Engineer: The target is a hemerythrin-like domain-containing protein from Pseudomonadota. Its helical surface mixes greasy and charged side chains, so how does a binder cover the former without stranding the latter?

Target: MDRLTRLMHQHHGHCDEVFAAAETAARVGDWAACATALQRFRADLLEHLDVEEARIFPAFEAHTGNTTGPTRVMRGEHEQMREIGGWLGEALEARDAEAFLDAVETLLILMQQHNMKEENILYPMCDRVLGADAAAFDALLDSVETALSEVSHG

Starting 64-residue minibinder: RRRTRRELDELEQRNRDFLARALAEHEAKVEAAGPAGREEDVLIRGEIALFAKVHDGFNELARQ

Modelled complex:
């Protein structure tokens, strides 16, 4: 009963690990390693957010009729994450460690709170209410897992 | 950092407003749906309320 929640928890952990590599590289001033890790993180994060917005949130919204509550909040936080990712890119280009690490701290706080709401409330609710239609839910999970696996191996 | 803080504050306010509207809309849906749809809609309302409470809790912990 927690299939979507477990899948997304695993990918949240993957994104966190890639992000930690970028943070570590910036702290030691290895900007080449930071650029590589940040590029991978942003690609993986953007695909993660796109999958949620294109597949998961619409399924919840269509089933519940609710488009202005939890998924609206998550979509807004996604836009903030995209913007902070841009700040990281700007700081990297300037080799500005202070700006980079400030943006890291901001993004980590947002991601932690965001992921906790998804993993503890939204996605368990999706598992319960969407999981009642097993065939449709299997198809949703297959599409999400496929999209996330392709980015994770890139 | 001032730019980032302002953007977080704006997001927090928008989300609070969205959640308040979602609760009001779902309460109306529960009232309108009648017995056949009521259990799931009551569950969803409860989960939206829990989501709002957790969201506010994170915001209170972040404020110093």
């Amino acid at each position: 009963m927690d299939r979507l929640t477990r899948l997304m928890h695993q990918h949240h952990g993957h994104c966190d690990e890639v992000f930690a590599a970028a943070e570590t590289a910036a702290r030691v001033g290895d900007w080449a390693a930071c650029a590589t890790a940040l590029q991978r993180f942003r690609a993986d994060l953007l695909e993660h957010l796109d999958v949620e917005e294109a597949r998961i949130f619409p399924a919840f919204e269509a089933h519940t009729g609710n488009t202005t509550g939890p998924t609206r909040v998550m979509r807004g936080e996604h836009e903030q994450m995209r913007e902070i990712g841009g700040w990281l890119g700007e700081a990297l280009e300037a080799r500005d460690a202070e700006a980079f690490l400030d943006a890291v701290e901001t993004l980590l706080i947002l991601m932690q709170q965001h992921n906790m709401k998804e993993e503890n409330i939204l996605y368990p609710m999706c598992d319960r209410v969407l999981g009642a239609d097993a065939a449709a839910f299997d198809a949703l999970l297959d599409s999400v897992e496929t999209a996330l696996s392709e980015v994770s191996h890139g | 950092r001032r730019r980032t803080r302002r953007e977080l504050d704006e997001l927090e306010q928008r989300n609070r407003d969205f959640l308040a509207r979602a609760l009001a809309e779902h309460e109306a849906k529960v009232e309108a749906a009648g017995p056949a749809g009521r259990e799931e809609d009551v569950l969803i309302r409860g989960e939206i309320a829990l989501f709002a409470k957790v969201h506010d809790g994170f915001n209170e912990l972040a404020r110093q």

Analyst: The start has no reliable pose. All structures and binding effects here are predictions, not laboratory measurements.

Engineer: Are binder edits R3P, L43F and I44L expected to enhance or reduce affinity?

Analyst: Expected to enhance it greatly, making this the incumbent. On helix 2, F43 meets target M125, R128 and V129, and L44 meets target T64, M125 and V129, plausibly burying greasy surface. Loop residue P3 grazes target E105.

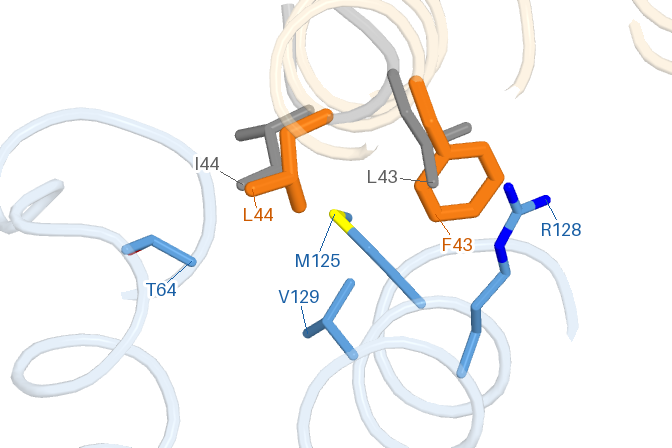
I44L and L43F beside target T64, M125, R128 and V129, with old side chains gray, new ones orange and the target blue. Throughout, dashed lines are the polar contacts of just the one model drawn; the text follows the consensus of the predictions, so the two can differ.

Engineer: What do L8Y, E47V and F58N do to affinity?

Analyst: Lower it sharply, in the prediction. The pose shifts, and helix 1's position 8 leaves target E105 and I109 for the area around W87. V47 still touches target M125, but small, polar N58 loses the phenylalanine's packing on target M116 and K117.

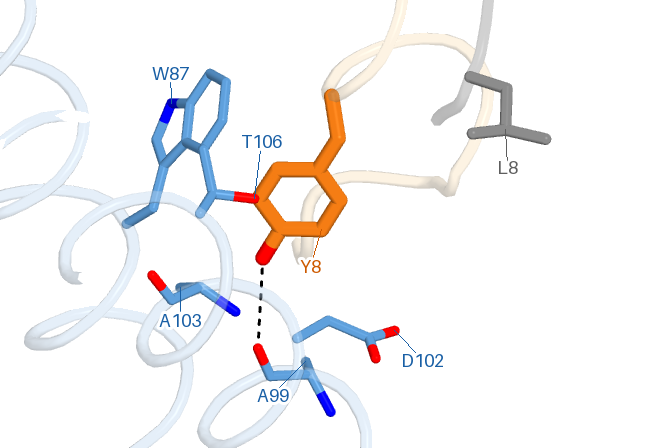
L8Y near target W87, D102 and T106, with the old binder overlaid on the new pose.

Engineer: Does the A36E, R38Y, F43L design bind less or more avidly than the incumbent?

Analyst: About equally, as modelled. Loop position 36 stays unengaged, Y38 loses a backbone hydrogen bond to target R128, and L43 retains only that arginine. Binder E40 and E47 form salt bridges with it, perhaps compensating.

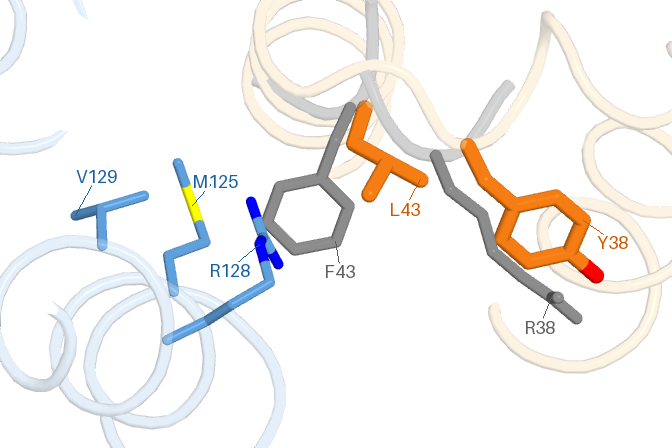
F43L and R38Y near target M125, R128 and V129.

Engineer: Should L8V, E12Q and L44G enhance or reduce affinity?

Analyst: Neither is expected. V8 still covers target I109, and Q12 keeps target Q112. G44 only skims target M125 and V129, so bulk at 44 seems dispensable here.

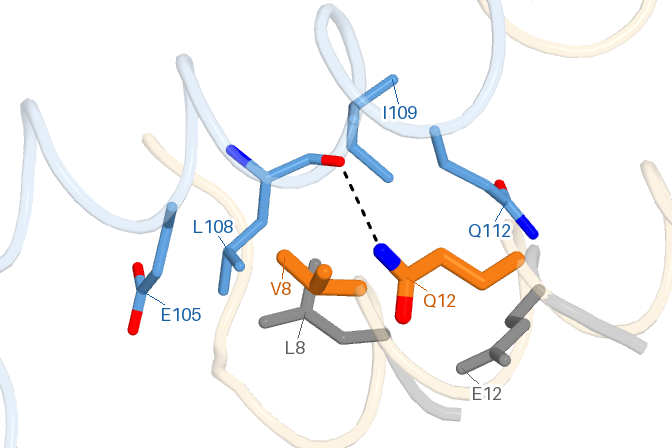
L8V and E12Q near target L108, I109 and Q112.

Engineer: How do R16K, L19F and F43R affect affinity?

Analyst: They lower predicted affinity. K16 loosens against target M116, while F19 adds target I121. R43 gives up target M125 and V129 and sits beside target R128, where like charges probably repel.

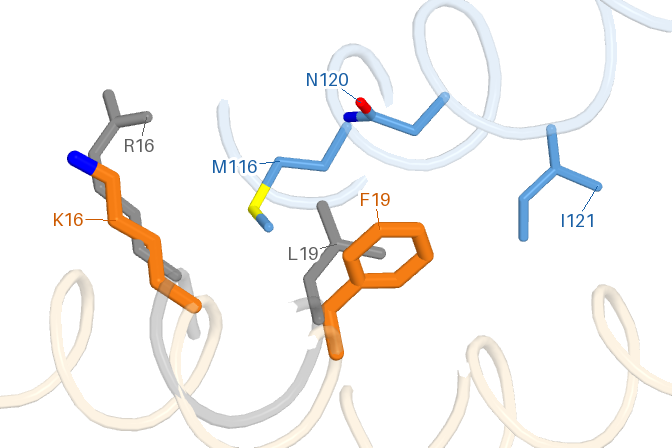
L19F and R16K near target M116, N120 and I121.

Engineer: Is binding less or more avid with F43L and R45D?

Analyst: Much the same, computationally. Position 45 has no lasting contact with either charge. L43 packs less widely, and binder E40 and E47 again pair with target R128.

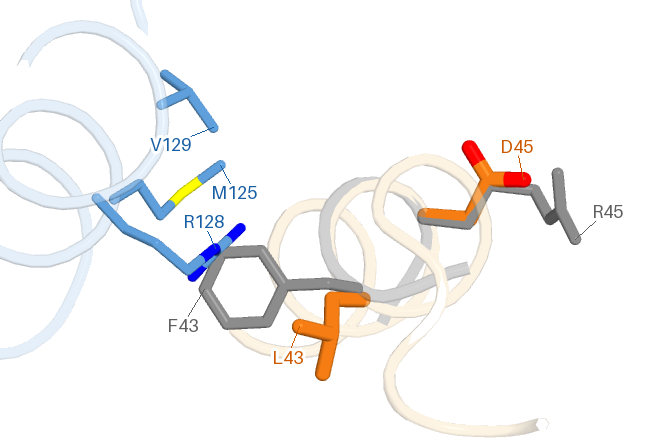
F43L and R45D near target M125, R128 and V129.

Engineer: Are E40L, I48Y and F51L enhancing or reducing?

Analyst: Expected to be strongly reducing, with no dependable pose. In the incumbent, E40 hydrogen-bonds to target H63, I48 rests on target P70, and F51 spans target P70, V73, M74, K117 and I121. Leucine may underfill that largely hydrophobic patch, but any of these edits could be responsible.

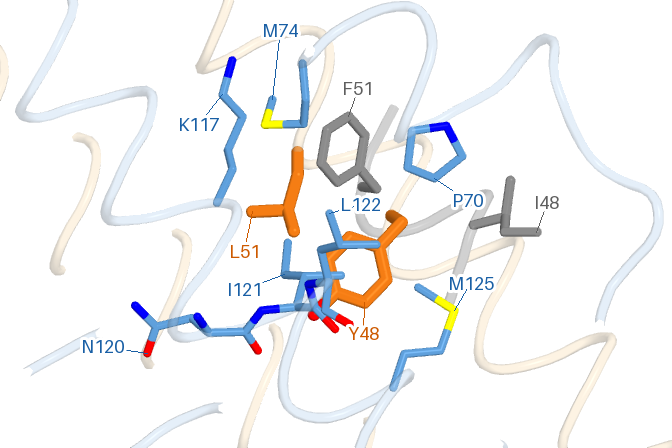
F51L and I48Y overlaid on the earlier pose, near target P70, M74, K117 and I121.

Engineer: What do R5K and L8G do?

Analyst: Predicted affinity holds steady. K5 loses both a salt bridge to target E23 and an awkward closeness to target R27, which may cancel out. G8 gives up target I109, suggesting that contact is optional.

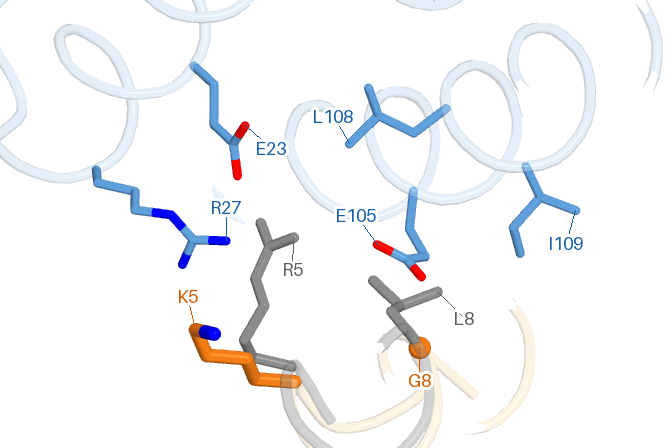
R5K and L8G near target E23, R27, E105 and I109.

Engineer: Less or more avid with E39D and F43L?

Analyst: Equally avid, by prediction. Loop position 39 stays clear of the target. L43 only brushes target R128, whose salt bridges to binder E40 and E47 reappear.

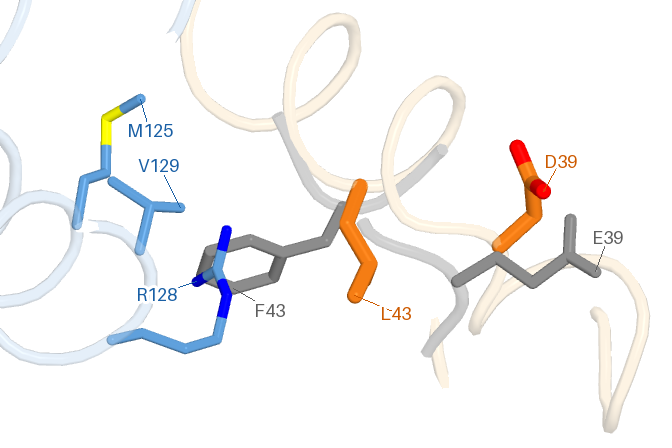
F43L and E39D near target M125, R128 and V129.

Engineer: Would L11E, E40M and L44E enhance or reduce affinity?

Analyst: Expected to reduce it. E11 pulls back from target I109, M40 loses the hydrogen bond to target H63, and E44 keeps only target T64, losing M125 and V129. Carboxylates probably suit these greasy neighbors poorly.

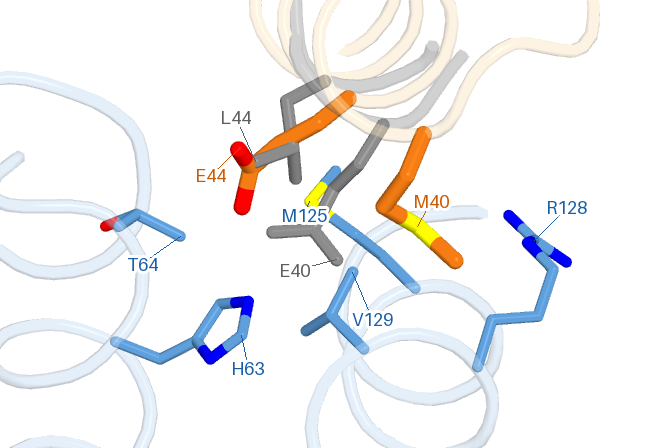
L44E and E40M near target H63, T64, M125 and V129.

Engineer: What happens to affinity with L19Y, F51R and F58N?

Analyst: It falls steeply in the model, and the pose changes. Y19 moves from target M116 and N120 to K117. R51 abandons the hydrophobic patch for target N120, and N58 scarcely reaches target Q113. Losing both aromatic rings likely unseats helix 2.

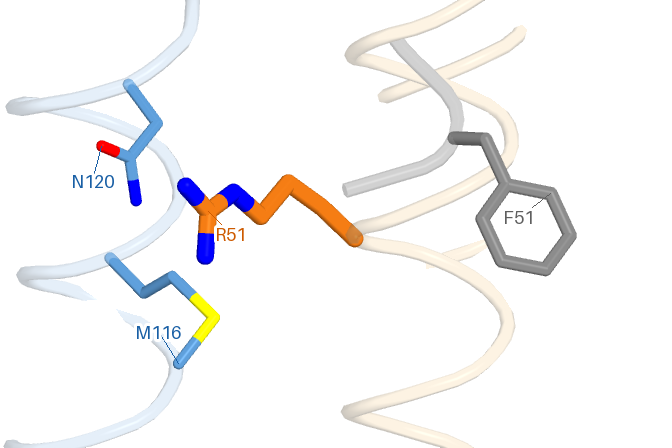
F51R near target M116 and N120, with the old binder overlaid on the new pose.

Engineer: Does P3R with L44I bind less or more avidly?

Analyst: More avidly, as predicted, and it becomes the incumbent. Where proline only grazed target E105, R3 forms a salt bridge and backbone hydrogen bond, and also packs on target I109. Binder R2 gains target E98. I44 keeps target T64 and V129 but loses M125, so charge pairing seems the likelier cause.

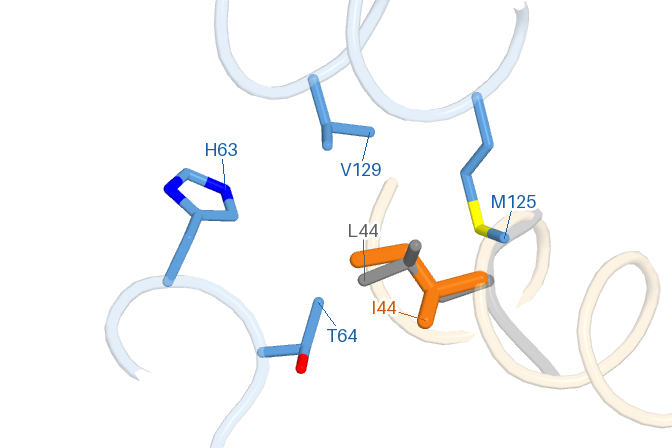
L44I near target H63, T64, M125 and V129.

Engineer: Are R38I and F43Y enhancing or reducing?

Analyst: Expected to be neither. I38 hydrogen-bonds to target R128 through backbone, which needs no particular side chain. Y43 keeps the ring's contacts and adds target M125, without evident benefit.

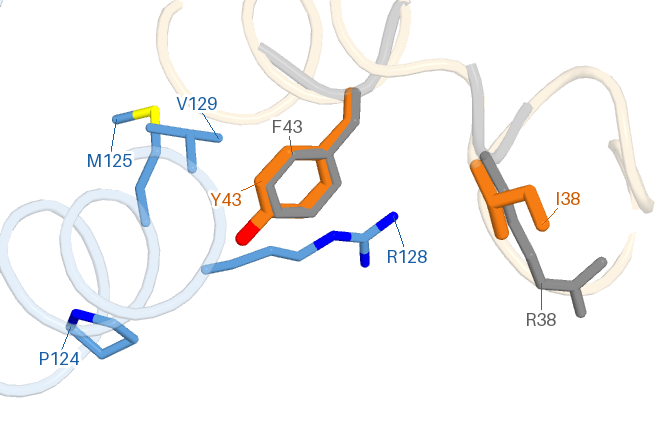
F43Y and R38I near target M125, R128 and V129.

Engineer: What do R1E and R16E do to affinity?

Analyst: Nothing meaningful is predicted. Position 1 remains unengaged, and E16 packs on target M116 as arginine did, presumably through its carbon stem.

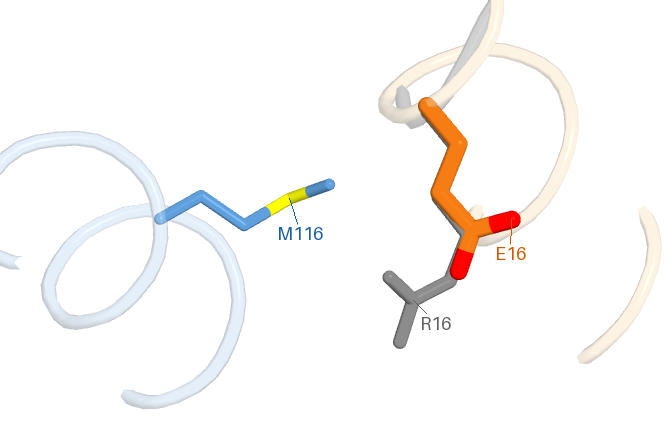
R16E beside target M116.

Engineer: Is the N15T, F43L, R45E design less or more avid?

Analyst: Equally avid, as computed. T15 keeps target M116 but loses a hydrogen bond to target Q113, and position 45 stays free. L43 drops target V129, while binder E40 and E47 bridge to target R128.

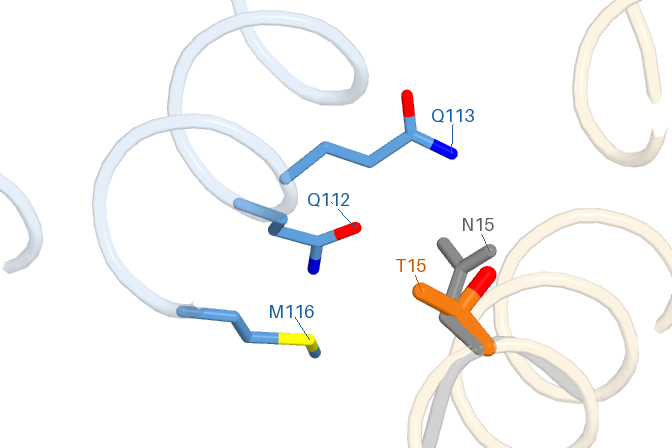
N15T near target Q112, Q113 and M116.

Engineer: Should R1Q, R2N and F58W enhance or reduce affinity?

Analyst: Expected to reduce it. Q1 makes only glancing contact. Neutral N2 replaces salt bridges to target E98 and D102 with a hydrogen bond to the latter. W58 keeps its packing partners but loses a backbone hydrogen bond to target Q113, and binder N15 disengages. Lost charge or added bulk could be responsible.

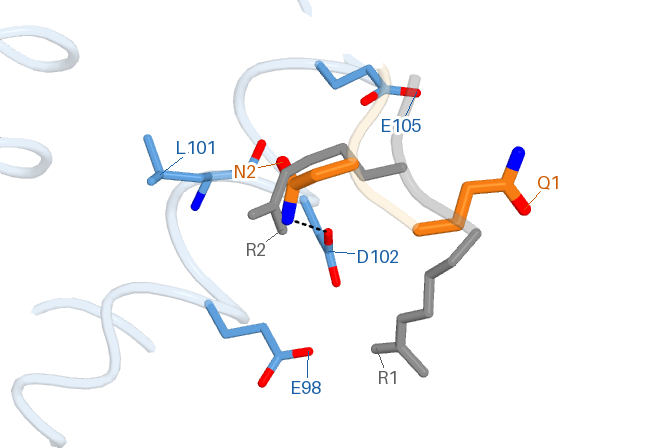
R2N and R1Q near target E98, L101, D102 and E105.

Engineer: What do I44A and E47S do?

Analyst: Lower predicted affinity drastically, leaving no trustworthy pose. I44 had covered target T64 and V129, and E47 target M125. Glycine was tolerated at 44 in an earlier design, so shortening 47, or both together, is the suspect.

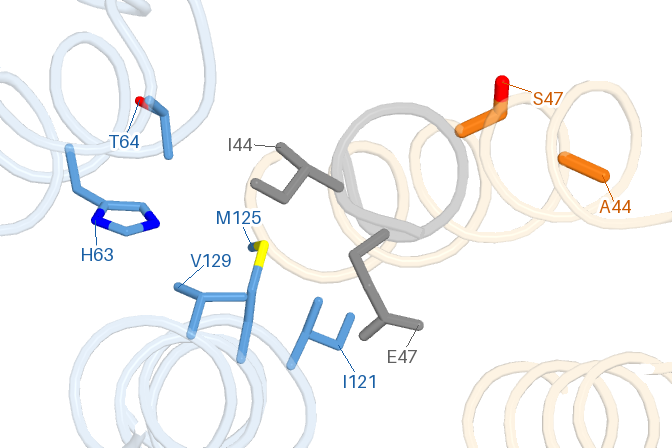
I44A and E47S overlaid on the earlier pose, near target T64, M125 and V129.

Engineer: Which design is best overall?

Analyst: The incumbent from P3R and L44I: RRRTRRELDELEQRNRDFLARALAEHEAKVEAAGPAGREEDVFIRGEIALFAKVHDGFNELARQ

Its predicted interface is confident and its predicted binding far stronger than the start's. Those reversions leave L43F as the only difference, isolating its benefit. Yet leucine is tolerated there alongside other edits, which the contacts only partly explain.

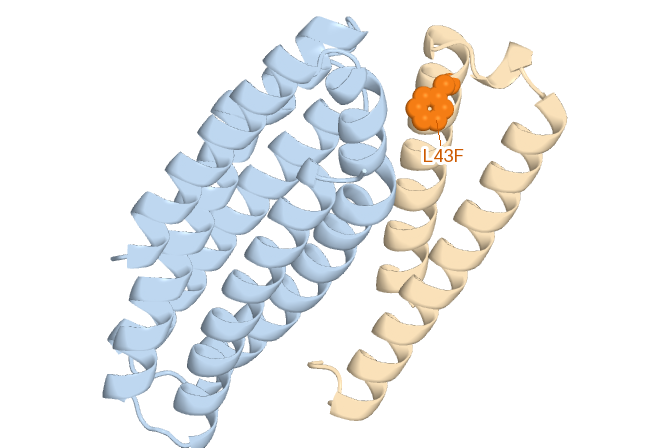
The final complex, target pale blue and binder pale orange, with the side chain changed from the start as orange spheres.

Engineer: So what does this target want?

Analyst: The predictions favor phenylalanine at binder 51, over target P70, V73, M74 and I121, and at 58, against target Q113, M116 and K117. They favor an aromatic ring at 43 near target R128 and V129, a hydrophobic residue at 44, and glutamate at 47, lying along target M125. Arginines at 2 and 3 suit target E98, D102 and E105.

Binder positions 1, 36, 39 and 45 look permissive. The predictions discourage positive charge at 43, acids at 11 and 44, and shrinking 47, 51 or 58, though each warning comes from combined edits.